Q: What is the starting design, and how does it sit on its target?

A: The target is a response regulator from Alphaproteobacteria, one of the proteins bacteria use to turn signals into responses. The binder is a 65-residue minibinder.

Target sequence: MSILNGQRILVLEEQPSIGRLLLDMLEAMNCRVIGPATRIPEAFALLVEHDVDAAILDVKIEGQPSLPIAEELLRRGIPWAFASANETDDLAHRYEDVPIITKPFSSDHIGNVLRSLLARNRS

Starting binder sequence: MSESEEERNERAIALLIAIIKENPEATEEEVERRMKEMGLYDPDIAEIIRAIFEVRRKRRERKRQ

The predicted pose of the binder on its target:
């Protein structure tokens, strides 16, 4: 809980109802949500215009990989996790240290992944 | 042999961010013009540019209220 307190989490999730669920979970952990964005251009604009500590990205939005956002997060040194309805090997090969959170979400899993991501950046 | 789509997107995104950082007061039209001059303007980049200025517009409107 303490490491997550006040952290700014960018969320890119195509389905608004799933994005709202994730927002509610994150706020319960005392995180500040940037978004949720439902489209890649919106997520990009939010990343450009706000300070972000970590992100949770759908692997694909409208059938398109969310790689442009992931590449910018990498460039900025911002950690992230991918969310997926199923496991996918393509992104695992490209970003081996990036966790994949399988939908449907659990609060415990989200919290554990975020704590792990944020602990790496603080060291 | 041409640049991969991924490589071009990376260059376009880097340029867009550099323009925004260099001149935070740049207008949407100026950003679009500079991207076109470098051959890095396409529909996907156009959507990102529009989204950036929509975020800025909404922030200004909230600040006035």
């Amino acid at each position: 809980m303490s490491i997550l307190n006040g952290q700014r989490i960018l969320v890119l999730e195509e389905q608004p109802s799933i994005g709202r669920l994730l927002l509610d979970m994150l706020e319960a952990m005392n995180c500040r949500v940037i978004g949720p964005a439902t489209r890649i251009p919106e997520a990009f604009a939010l990343l450009v215009e706000h300070d972000v500590d970590a992100a949770i990205l759908d692997v694909k939005i409208e059938g398109q990989p969310s790689l442009p956002i992931a590449e910018e997060l990498l460039r900025r040194g911002i950690p992230w996790a991918f969310a997926s309805a199923n496991e996918t090997d393509d992104l695992a090969h490209r970003y081996e240290d990036v966790p994949i959170i399988t939908k449907p979400f659990s609060s415990d899993h989200i919290g554990n992944v975020l704590r792990s991501l944020l602990a790496r950046n603080r060291s | 042999m041409s640049e991969s789509e991924e490589e071009r997107n990376e260059r376009a995104i880097a340029l867009l961010i550099a323009i925004i950082k260099e001149n935070p007061e740049a207008t949407e039209e100026e950003v679009e013009r500079r991207m076109k001059e470098m051959g890095l303007y396409d529909p996907d980049i156009a959507e990102i540019i529009r989204a950036i200025f929509e975020v800025r517009r909404k922030r200004r409107e909230r600040k006035r209220q």

The binder's helices 1 and 3 do the touching. On helix 3, E47 pairs with the target's R39 and rests on P41, I48 covers P41 and F44, A51 sits against P41, and I52 and V55 lie over A45 and E49. Further along, R56 and R59 form salt bridges with E49, and R59 also hydrogen-bonds to that residue's backbone. On helix 1, I13 meets F44 and P68, I17 meets F44 and E72, and E10 lies near E71, a like charge.

Q: How sure is any of this?

A: Every structure and every binding outcome here is computed; nothing was measured at the bench.

## Step 1: E47M

Q: True or false: relative to the baseline, E47M would favor binding to the target? E47, on helix 3, forms a salt bridge with the target's R39 and rests on P41.

A: False; it is predicted to disfavor binding, so the starting design remains the baseline. The model gives no reliable placement for M47. A likely reason is that methionine, being uncharged, cannot replace the salt bridge to R39.

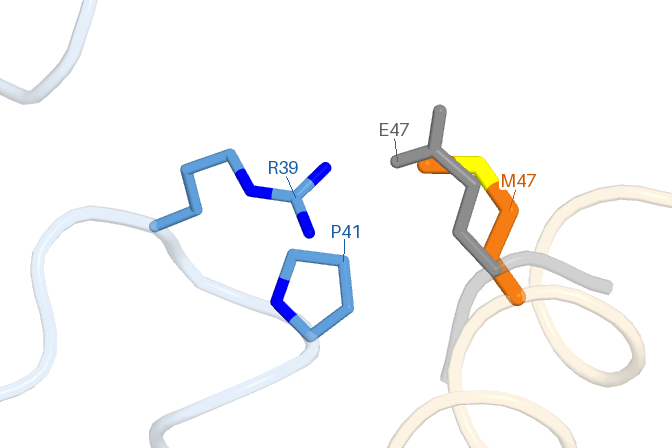
Close-up of E47M, with the old side chain in gray, the new one in orange and target residues R39 and P41 in blue. Each close-up shows one of several predicted models, with close polar atoms joined by dashes; the text counts only contacts that most of the models share.

## Step 2: R56S

Q: If we swap in R56S, does the binder hold onto the target any differently? R56, on helix 3, lies along the target's E49 and forms a salt bridge with it.

A: Yes, it is predicted to lose hold, and by a large margin. The baseline is unchanged. S56 has no trustworthy modelled position, but serine is short and neutral, so the charge pairing with E49 is probably what goes missing.

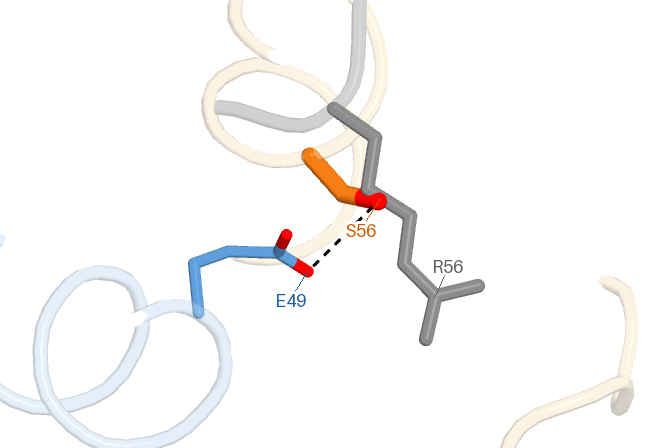
Close-up of R56S beside target residue E49.

## Step 3: A14R/R33E

Q: Is binding to the target enhanced by A14R/R33E? Neither A14, on helix 1, nor R33, on helix 2, has a steady contact with the target.

A: Yes, predicted binding is enhanced, and the pair becomes the baseline. R14 now lies against the target's R75 despite the like charges, while E33 still touches nothing steadily. I17 also gains contact with V48. The longer side chain at 14 may add useful contact surface, but the two substitutions are not separated here.

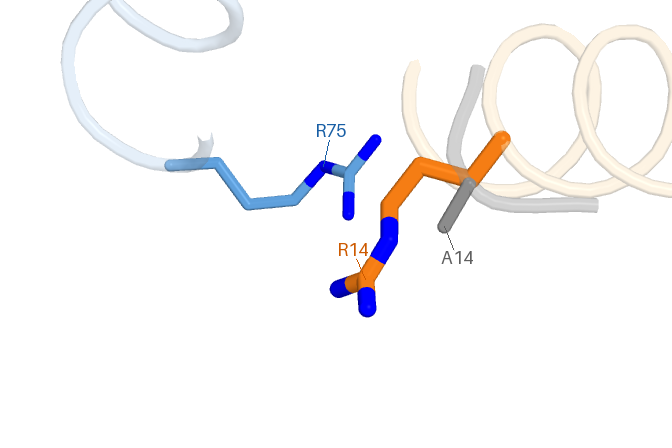
Close-up of A14R beside target residue R75.

## Step 4: R14M/E47K/A51L

Q: I am working through a panel of designs and would appreciate your view: does R14M/E47K/A51L make the binder stick better? R14 lies against R75, E47 pairs with R39 and rests on P41, and A51, on helix 3, lightly touches P41, E42 and A45.

A: No, it is predicted to make binding much worse, and the baseline stays. None of the three new side chains is placed with confidence. K47 would bring a positive charge toward the positive R39, a plausible problem, though the drop can't be assigned to any one substitution.

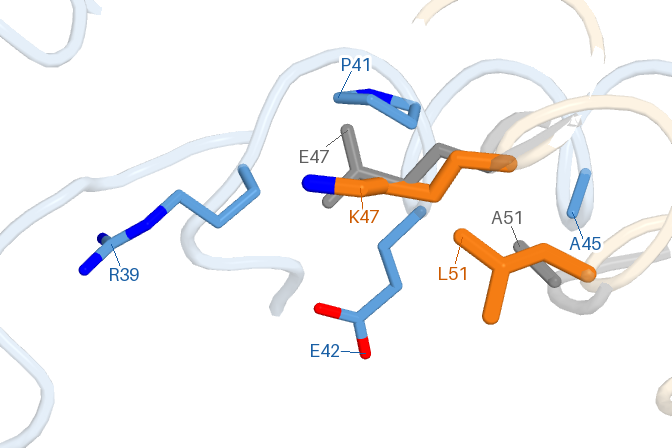
Close-up of A51L and E47K near target residues R39, P41, E42 and A45.

## Step 5: I52V

Q: True or false: relative to the baseline, I52V would favor binding? I52, on helix 3, packs against the target's A45 and E49.

A: False; it is predicted to disfavor binding, and the baseline is kept. V52 still meets A45 and E49. Valine is one carbon smaller, so it may simply fill the space less well.

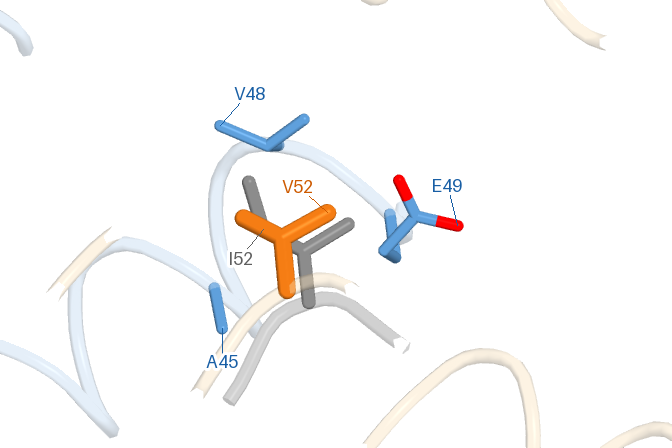
Close-up of I52V near target residues A45, V48 and E49.

## Step 6: I48F

Q: With I48F swapped in, does the binder hold on any differently? I48, on helix 3, covers the target's P41 and F44.

A: Yes, it is predicted to hold on better, and F48 joins the baseline. The new side chain reaches I40 and P68 as well as P41 and F44, and I17 regains contact with F44. A larger, aromatic side chain probably covers more of this greasy patch.

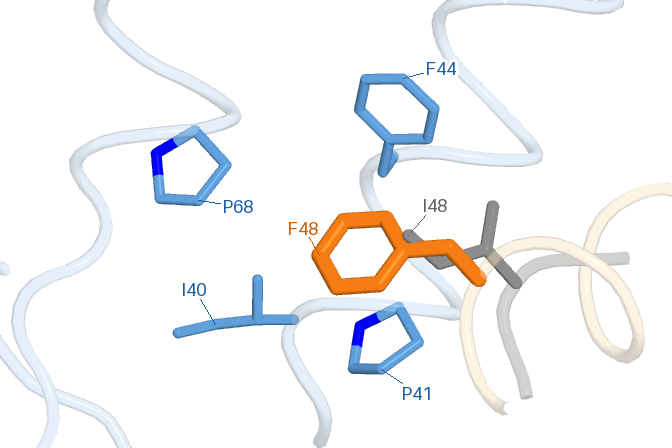
Close-up of I48F near target residues I40, P41, F44 and P68.

## Step 7: A51V

Q: Is binding enhanced by A51V? A51 sits against the target's P41.

A: No, it is predicted to be strongly diminished, and the baseline does not move. V51 has no dependable modelled position. The likeliest reading is that helix 3 lies close to the target here and has little room for a bulkier side chain.

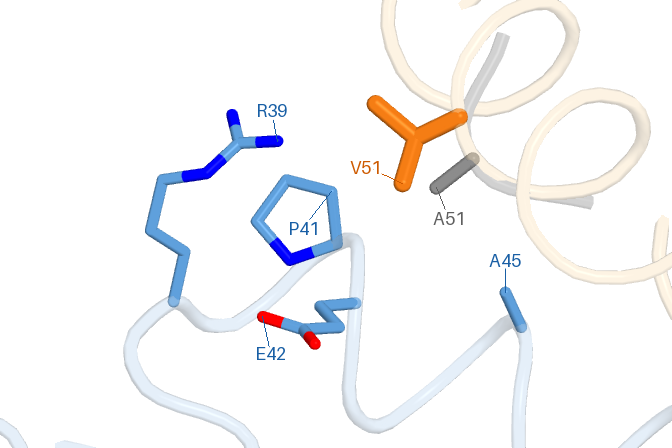
Close-up of A51V near target residues R39, P41, E42 and A45.

## Step 8: E6W/I17W/I52H

Q: Next in the panel is E6W/I17W/I52H: does it make the binder stick better? In the baseline E6, on helix 1, has a salt bridge with the target's R94, I17 packs on F44, and I52 packs on A45 and E49.

A: No, predicted binding is much worse, so the baseline holds. The whole pose shifts. W6 lies on F44 and P68 instead of pairing with R94, W17 touches F44, V48 and E72, and H52 meets V48 and E49, with a hydrogen bond to E49. F48 loses P68. Two bulky tryptophans may force the shift, but the three substitutions can't be told apart.

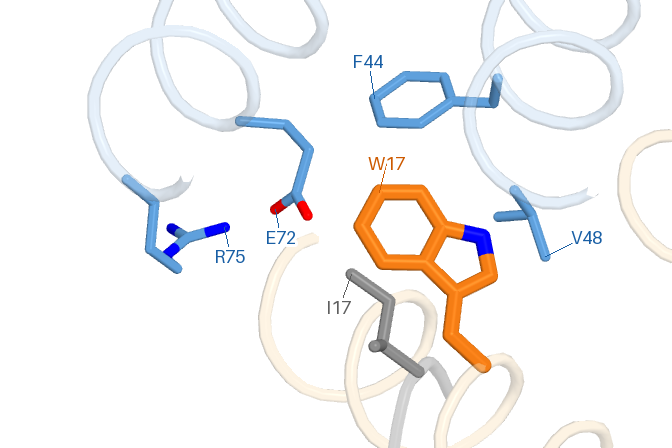
Close-up of I17W near target residues F44, V48, E72 and R75.

## Step 9: E6Q/K21A/A51V

Q: True or false: E6Q/K21A/A51V would favor binding over the baseline? E6 pairs with R94, K21, on helix 1, has no steady target contact, and A51 sits against P41.

A: False; it is predicted to disfavor binding strongly, and the baseline stands. None of the new side chains is confidently placed. A51V also fell far on its own, so it may account for much of this loss; glutamine's lack of charge at position 6 could add to it.

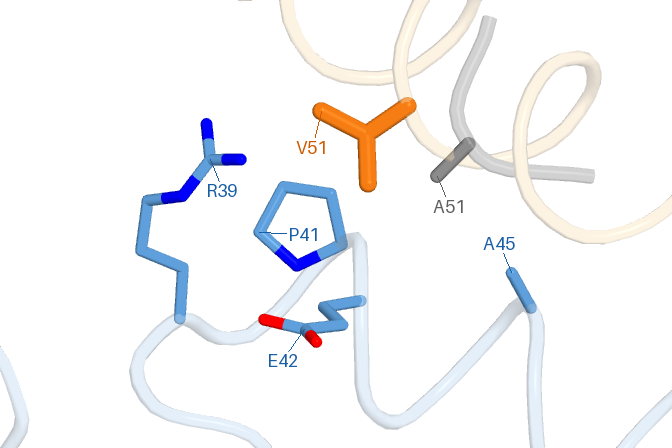
Close-up of A51V, from the triple substitution, near target residues R39, P41, E42 and A45.

## Step 10: V55I

Q: Does the V55I variant hold onto the target any differently? V55, on helix 3, packs against the target's A45, L46 and E49.

A: Yes, it is predicted to lose hold, and V55 stays in the baseline. I55 keeps all three contacts, but F48 no longer reaches P68. The extra bulk may disturb the fit nearby.

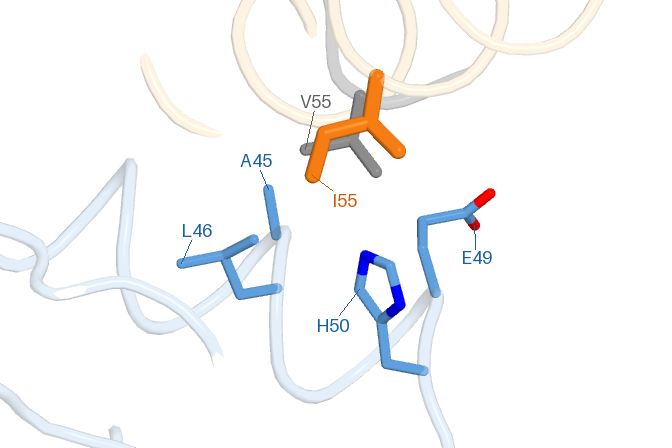
Close-up of V55I near target residues A45, L46, E49 and H50.

## Step 11: I13L

Q: Is binding enhanced by I13L? I13, on helix 1, packs on the target's F44 and P68.

A: Yes, enhanced, by prediction, and L13 enters the baseline. It touches the same two residues. The contacts don't explain the gain; leucine's different shape may suit the spot better.

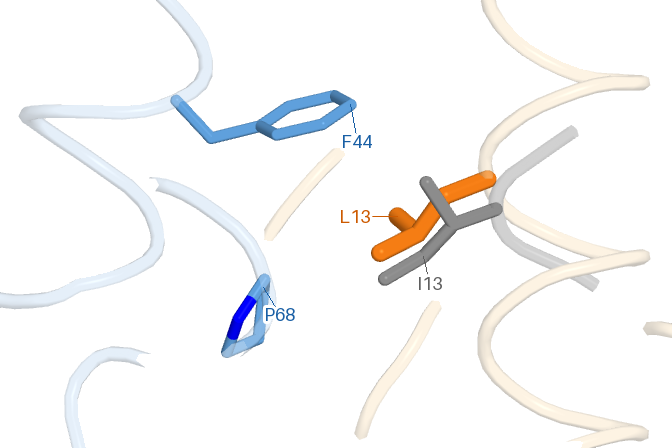
Close-up of I13L near target residues F44 and P68.

## Step 12: I52V

Q: I52V comes up again, this time with F48 and L13 in the baseline: does it make the binder stick better? I52 still packs on A45 and E49.

A: No, binding is predicted to stay roughly where it was, and the baseline keeps I52. V52 makes the same contacts. The cost seen earlier does not recur, so the effect of this small trim seems to depend on its surroundings.

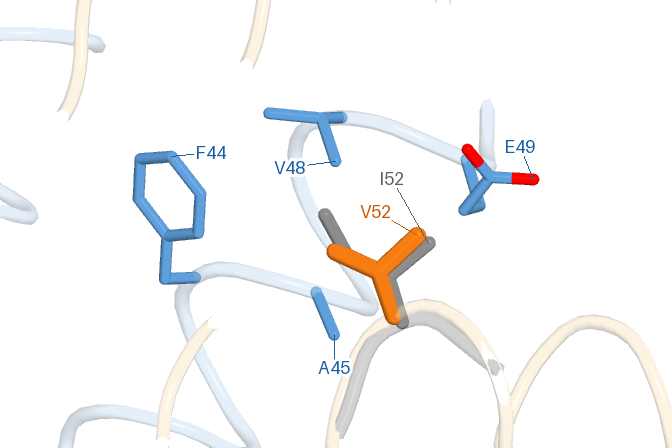
Close-up of I52V near target residues F44, A45, V48 and E49.

## Step 13: E6D/F48W/R59Q

Q: True or false: E6D/F48W/R59Q would favor binding? E6 pairs with R94, F48 covers I40, P41, F44 and P68, and R59, on helix 3, pairs with E49, hydrogen-bonds to its backbone and packs on H50.

A: False; it is predicted to disfavor binding by a wide margin, leaving the baseline as it was. W48 keeps all of F48's contacts. D6, however, has no steady contact, and Q59 keeps only a hydrogen bond to H50. Losing two salt bridges is a reasonable suspect, though the substitutions were not tested apart.

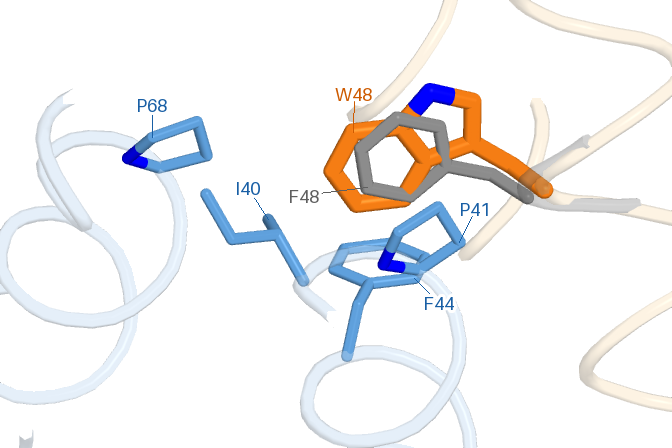
Close-up of F48W near target residues I40, P41, F44 and P68.

## Step 14: E6V/A51V

Q: Would the binder hold on any differently with E6V/A51V? E6 pairs with R94, and A51 sits against P41.

A: Yes, it is predicted to lose hold, and the baseline is retained. V6 only grazes R94. V51 touches P41, E42 and A45, while I52 gains F44 but gives up E49. More contact at 51 brings no net benefit, and valine at 6 cannot pair with R94's charge.

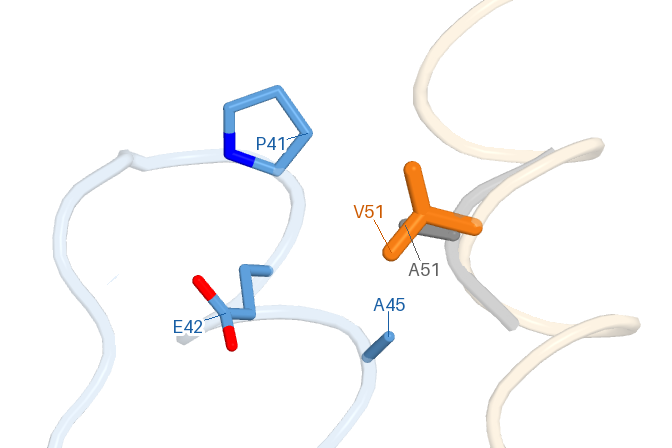
Close-up of A51V, from the double substitution, near target residues P41, E42 and A45.

## Step 15: E47Y

Q: Is binding enhanced by E47Y? E47 has its salt bridge with R39 and rests on P41.

A: No, predicted binding is diminished, and E47 remains in the baseline. Y47 still packs on P41, but the pairing with R39 is gone, and so is R59's salt bridge with E49. An aromatic ring probably does not make up for the lost charge.

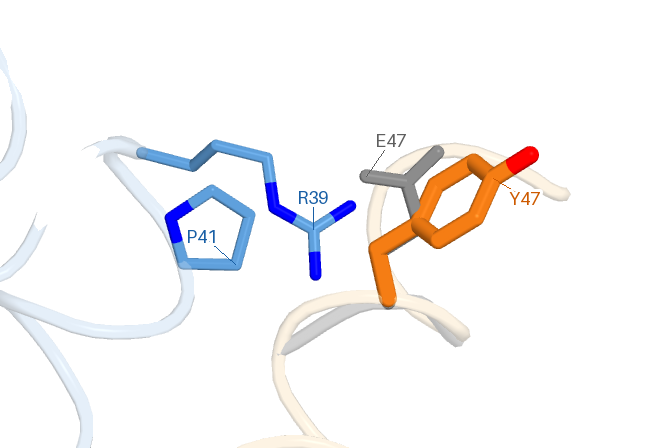
Close-up of E47Y near target residues R39 and P41.

## Step 16: N9L/I17V/R64A

Q: What about N9L/I17V/R64A: does it make the binder stick better? N9, on helix 1, and R64, on helix 3, have no steady target contact, while I17 packs on F44, V48 and E72.

A: Yes, it is predicted to improve binding, and all three substitutions enter the baseline. L9 just brushes P68, V17 keeps only F44, and A64 touches nothing steadily. I52 gains V48, while R59 loses H50. These mixed changes don't show which substitution helps.

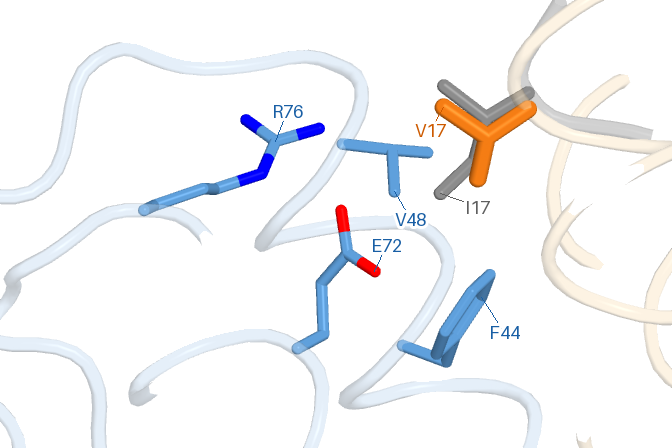
Close-up of I17V near target residues F44, V48, E72 and R76.

## Step 17: K21E

Q: True or false: K21E would favor binding over the baseline? K21 has no steady target contact.

A: False; binding is predicted to be about the same, and the baseline keeps K21. E21 does form a salt bridge with the target's R76, as opposite charges allow, but this pairing may be too exposed to count for much.

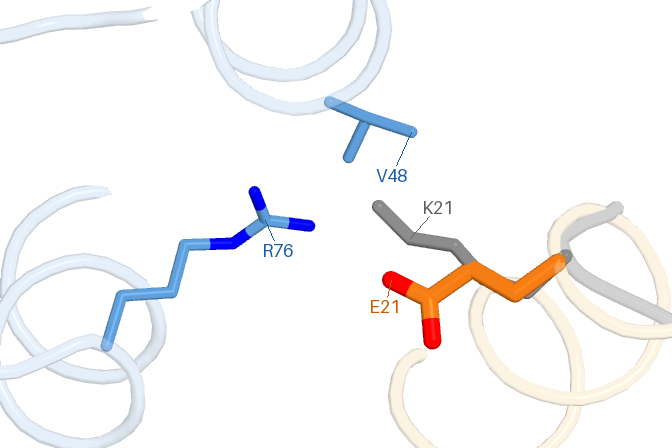
Close-up of K21E near target residues V48 and R76.

## The best design

Q: Which design comes out on top?

A: The baseline from step 16, carrying N9L, I13L, A14R, I17V, R33E, I48F and R64A. It is predicted to bind far better than the starting design, with a confidently modelled interface.

Best binder sequence: MSESEEERLERALRLLVAIIKENPEATEEEVEERMKEMGLYDPDIAEFIRAIFEVRRKRRERKAQ

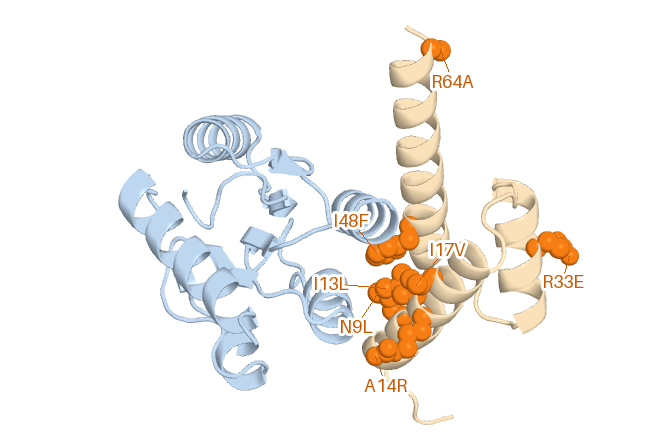
The whole final complex, with the target in pale blue, the binder in pale orange and the side chains that differ from the start as orange spheres.

## What this target wants

Q: Which positions carry the interface, and what does each need?

A: The predictions favor a greasy center with charges around it. At 48, phenylalanine outdoes isoleucine over I40, P41, F44 and P68; tryptophan keeps those contacts but was tried only within a losing trio. At 13, leucine is favored over isoleucine. Position 52 suits isoleucine, with valine costing something in one background and nothing in another, and 55 favors valine over isoleucine.

Among the charges, glutamate at 47 answers R39, and all three replacements fare worse, though lysine came in a group. Arginine at 56 answers E49, and its loss is costly. Glutamate at 6, facing R94, and arginine at 59, facing E49, look worth keeping, but they were changed only alongside other residues.

Q: What is best avoided?

A: Bulk at 51, above all: valine there is predicted to be very costly alone, and every combination with a larger residue at 51 also falls. Removing a charge that already has a partner is the other risk. Adding a new one at the edge, as at 21, promises little. The benefits of arginine at 14 and valine at 17 remain tentative, since each arrived with other substitutions.